Biochemist: How does a small protein grip a helical surface where greasy side chains lie among charged and polar ones? Our target is the cellobiose-specific phosphotransferase system component IIA from Pseudogracilibacillus auburnensis.

The target sequence is: MEHEIIQLIVHSMDATELFLESITKAKNNNWNEVKQLINEGNQRLKKAQKVREIFLKNENCEEIEQSLKIAIALQSVKNAEVVKENCIAFSSYFKKMSRLENIPI

The starting 73-residue minibinder is: MDPRKKLKQIIIAVILSDDNSDEYIEDIIKELQELFDELLASYKDDFSDEELIELLELQSLINAVKSFYKRRR

Structural biologist: It has to cover the hydrocarbon while giving polar groups partners to replace their water. The starting design lays its first and third helices against the site. Every structure and outcome we discuss is computed, not measured. Each round alters the baseline, the best design so far, and only improvements carry forward.

Biochemist: Is E50K, in the binder's third helix, predicted to improve on the baseline?

Structural biologist: No, they come out roughly equal. Glutamate hydrogen-bonds to target T24 and forms a salt bridge with K27. Lysine gives up both, and binder D49 also loses its bridge to K27. Lysine does keep target I23 and reach L20, which may compensate.

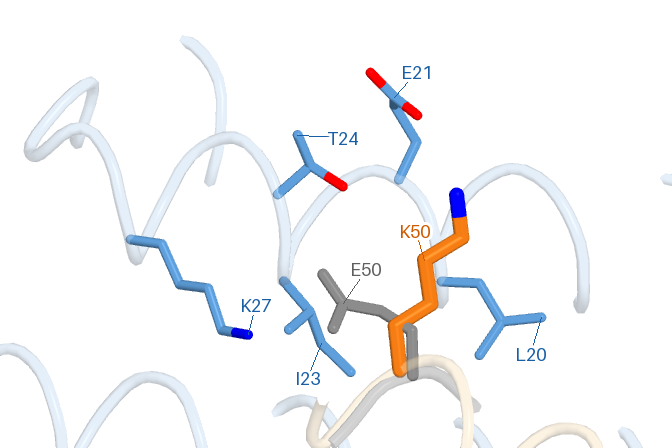
E50K near target L20, I23, T24 and K27, with the old side chain gray, the new one orange and target residues blue. Each close-up shows one of several predicted models, with close polar atoms joined by dashes; the text follows the consensus of the predictions, so the two can differ.

Biochemist: Is E57L/S60T, along the same helix, favourable or unfavourable?

Structural biologist: Neither; the prediction is neutral. Leucine keeps the backbone hydrogen bond to target N79 and adds contact with V83. Threonine hydrogen-bonds to N79, which serine only grazed. Binder I53 loses target N86, however, and the extra contacts bring no net gain.

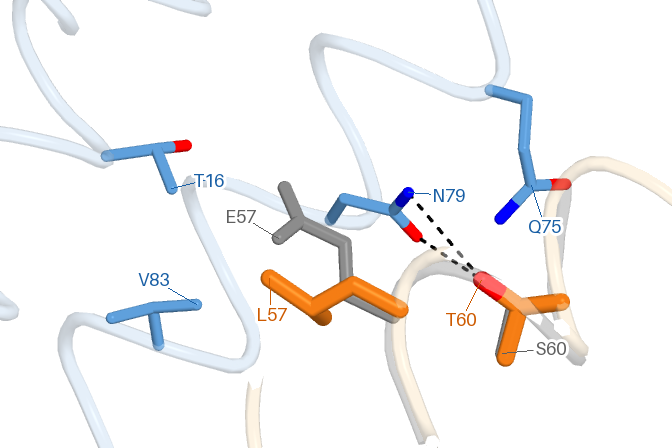
E57L/S60T with target Q75, N79 and V83.

Biochemist: In the first helix, is V14Y/I15L an improvement or a regression?

Structural biologist: A predicted regression, with no reliable docked arrangement. Binder V14 rested against target L68 and I72, while I15 met I6 and I9 and made a backbone hydrogen bond to K69. Tyrosine may be too bulky, or leucine the wrong shape; we cannot separate them.

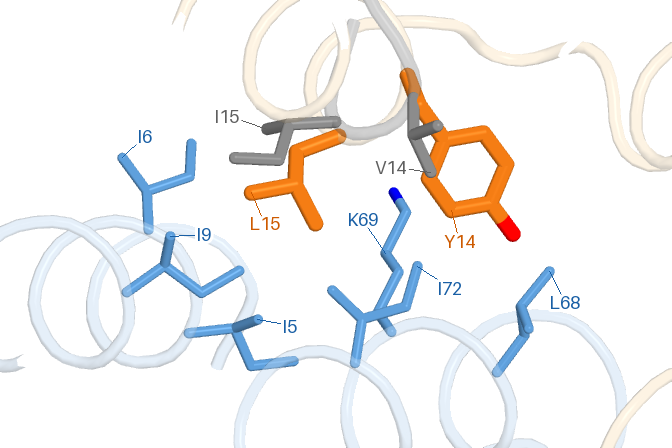
V14Y/I15L with target I6, I9, L68, K69 and I72.

Biochemist: Does I15F/R72Y rate better, worse or a tie?

Structural biologist: Worse, by prediction, and the binder cannot be placed with confidence. Binder R72 only brushed target Q66, so I suspect the ring replacing I15 crowds target I6 and I9. Neither substitution is tested alone, though.

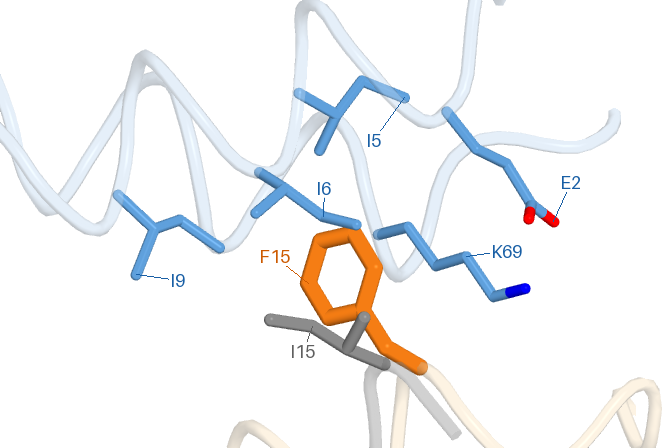
I15F with target I5, I6, I9 and K69.

Biochemist: Does L61F, in the third helix, compromise binding?

Structural biologist: It doesn't; it strengthens predicted binding and becomes the baseline. Leucine touched target I72 and Q75. Phenylalanine keeps both and extends to S76, so the broader ring probably fills this space more completely. Elsewhere, binder L7 gains target M13 and binder S60 hydrogen-bonds to target N79, although binder E57 loses its backbone bond there.

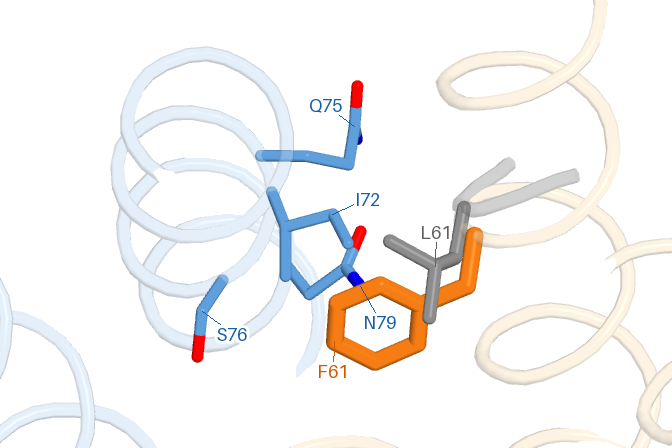
L61F with target I72, Q75, S76 and N79.

Biochemist: Is F68K, further along that helix, expected to beat the new baseline?

Structural biologist: No, it is a large predicted step backward, leaving no dependable pose. The binder's ring lay across target Q66, S67 and L68. A flexible, positively charged chain may suit that spot poorly, but the contacts do not establish why.

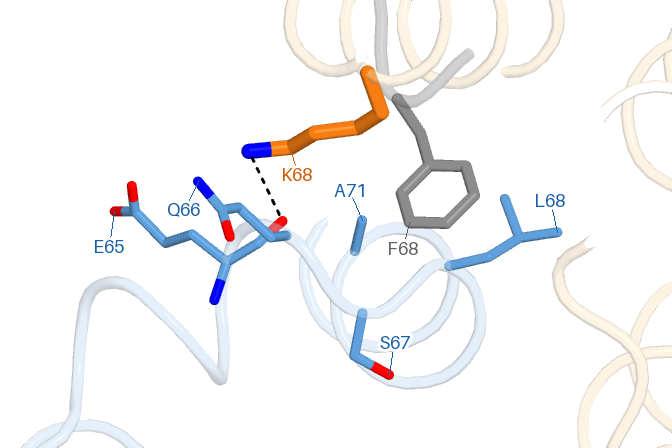
F68K with target E65, Q66, S67, L68 and A71.

Biochemist: Which way does F61N move binding?

Structural biologist: It is strongly unfavourable in the prediction, and the docking becomes uncertain. Asparagine is smaller than either leucine or phenylalanine, and polar. It probably covers target I72 poorly, and its amide is costly to strip of water.

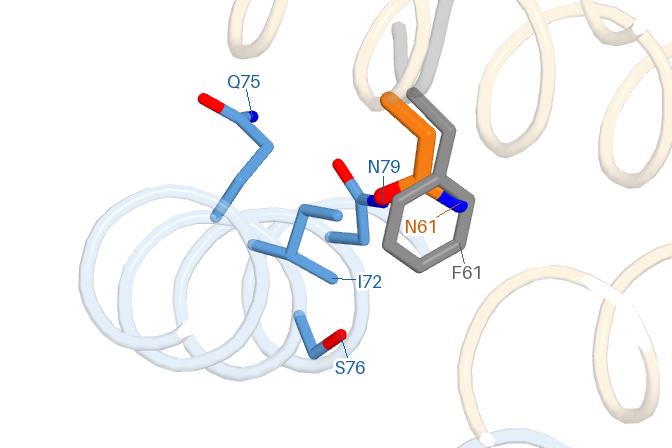
F61N with target I72, Q75, S76 and N79.

Biochemist: Is R4E/F61L a gain or a regression?

Structural biologist: A large predicted regression, without a trustworthy complex. Binder R4, in the first helix, lay against target T16 and L20; glutamate there might be repelled by nearby target E17. Leucine also removes the ring that reached target S76. The starting design docked with L61, which hints that R4E contributes, but its share is unknown.

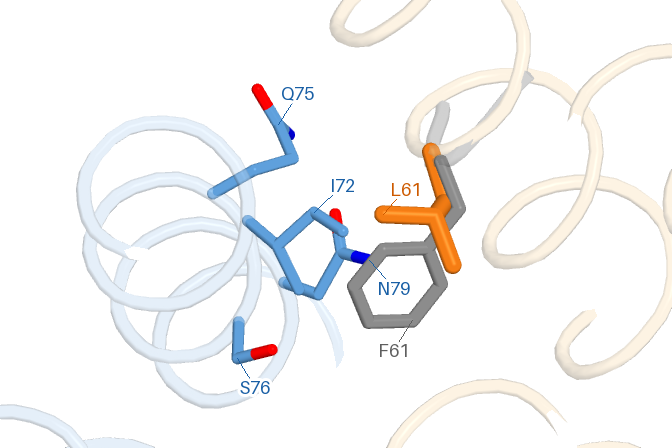
F61L with target I72, Q75, S76 and N79.

Biochemist: And F68D: better, worse or tie?

Structural biologist: A predicted tie. Aspartate replaces the ring's contacts with hydrogen bonds to target S67 and the backbone of target L68, and it touches A71. Binder R72 also bonds to target S67. Polar bonding apparently stands in for the ring, so lost hydrophobic surface alone cannot explain the lysine result.

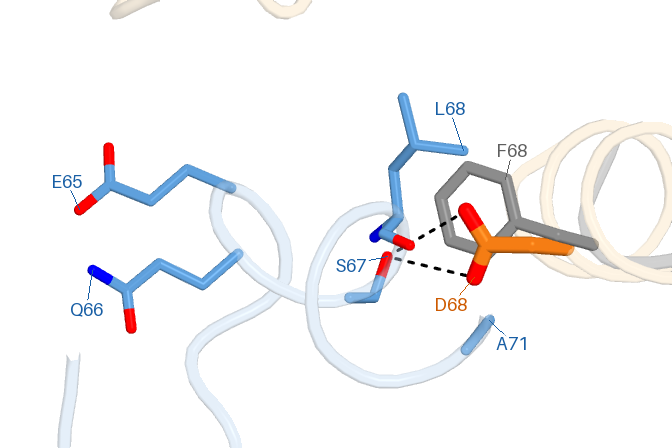
F68D with target Q66, S67, L68 and A71.

Biochemist: Does K8V/V65L, one substitution in each contacting helix, compromise binding?

Structural biologist: Yes, predicted binding suffers. At binder position 8, valine still touches target M13 but cannot make lysine's salt bridge with E17. At 65, leucine keeps target I72 but loses L68. New hydrogen bonds from binder N20 to the target backbone do not make up the difference. The lost bridge is a plausible cause, though it is not isolated.

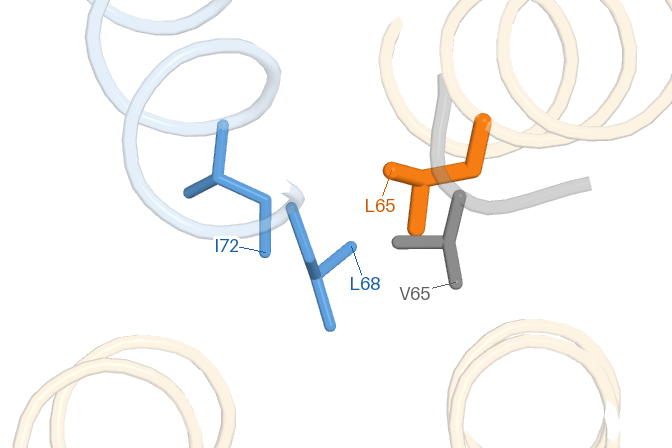
V65L with target L68 and I72.

Biochemist: Is F68Y predicted to improve on the baseline?

Structural biologist: No, it is about equal. Tyrosine covers the same target residues, Q66, S67 and L68, and its hydroxyl finds no new partner there.

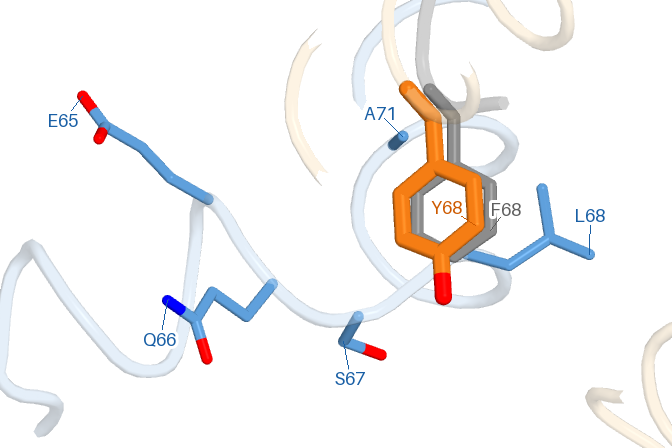
F68Y with target Q66, S67 and L68.

Biochemist: Back in the first helix, is I11E favourable or unfavourable?

Structural biologist: Very unfavourable, as modelled, and no convincing pose remains. Binder I11 nestled against target I9 and I72. Glutamate would put a charge against these hydrocarbon side chains, probably losing water without gaining a partner.

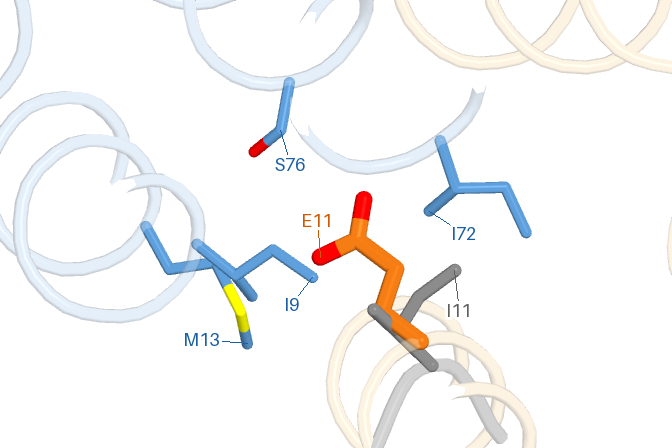
I11E with target I9, M13, I72 and S76.

Biochemist: Is V65A an improvement or a regression?

Structural biologist: Neither; it is predicted to perform on par. Alanine loses valine's contacts with target L68 and I72. Meanwhile binder Y24 and N20 engage target L68, and binder V14 reaches target K69, so other residues may take up the slack.

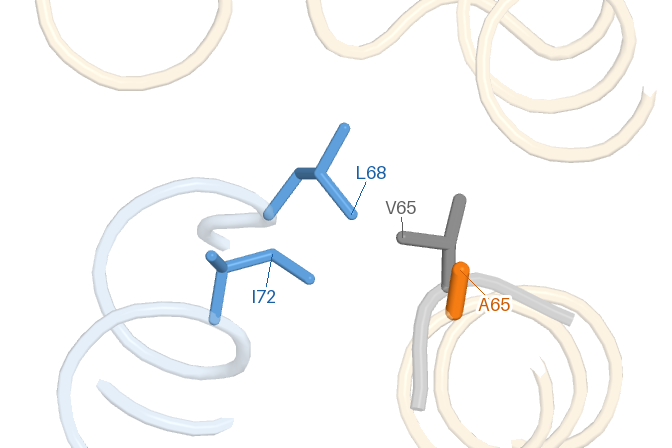
V65A with target L68 and I72.

Biochemist: How would you rate D49E, in the third helix?

Structural biologist: Far better in the prediction, and it becomes the baseline. In the preceding baseline, aspartate touched only target F90. Glutamate keeps that, adds F94 and forms a salt bridge with K27. One extra methylene seems to let it lie along the aromatic rings while its carboxylate reaches the lysine. Binder I53 also regains target N86, while binder S60 loses its bond to target N79.

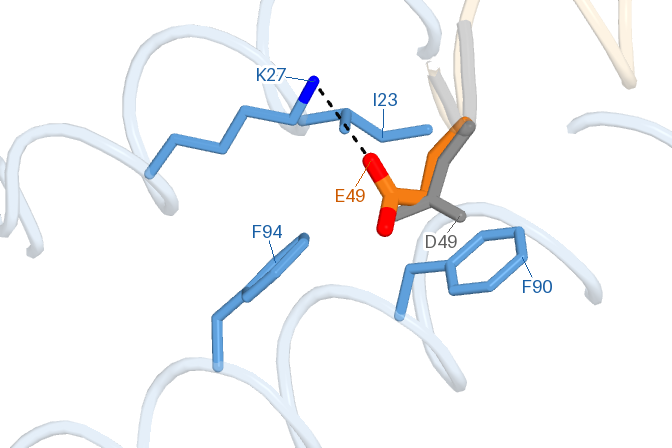
D49E with target I23, K27, F90 and F94.

Biochemist: Does R71K, near the binder's C-terminus, compromise binding?

Structural biologist: No, predicted binding is intact but no better. Neither side chain makes lasting contact with the target, and the charge is unchanged.

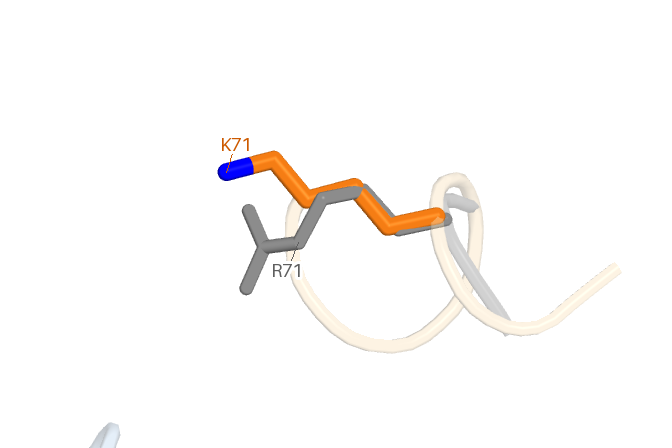
R71K, with no target residue close enough to be drawn.

Biochemist: Is L56M/S60K, in the third helix, expected to improve on the baseline?

Structural biologist: Yes, it is a predicted improvement, and both substitutions are kept. Methionine reaches target V82, where leucine had no lasting contact. Lysine lies against target N79, which serine only skimmed. Binder E57 also recovers its backbone bond to target N79, and binder I15 gains target I5. Longer reach may help at both positions, but neither can take the credit alone.

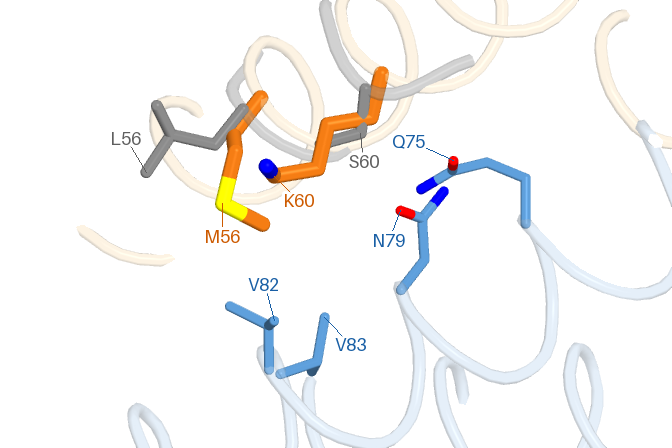
L56M/S60K with target Q75, N79, V82 and V83.

Biochemist: Which design is best overall?

Structural biologist: The one carrying D49E/L56M/S60K/L61F. It is predicted to bind far better than the start, with a confidently modelled interface.

Its sequence is: MDPRKKLKQIIIAVILSDDNSDEYIEDIIKELQELFDELLASYKDDFSEEELIELMELQKFINAVKSFYKRRR

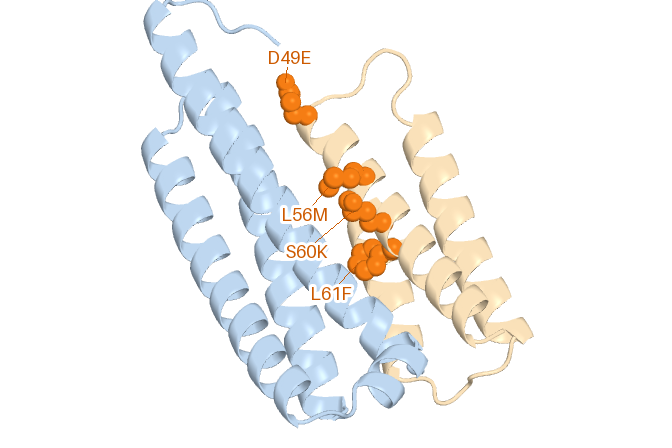
The final complex, with the target pale blue, the binder pale orange and side chains that differ from the start as orange spheres.

Biochemist: What does this target want from a binder?

Structural biologist: The predictions favor a hydrophobic centre, with binder I11 against target I9, M13 and I72, and a large ring at binder 61 spanning target I72, Q75 and S76. Binder V14 and I15 are best retained, though that evidence comes from paired substitutions. Binder I53 adds contact with target L20, V83 and F90, but is never varied.

Around that centre, they favor reach and complementary charge: glutamate at binder 49 for target K27, F90 and F94, and methionine at 56 together with lysine at 60 for target V82 and N79. More tentatively, binder R4 and K8 should stay positive beside target E17.

There is latitude at binder 50, 65 and 71, and 68 accepts phenylalanine, tyrosine or aspartate. The clearest things to avoid, as predicted, are glutamate at binder 11, a small polar residue like asparagine at 61, and lysine at 68.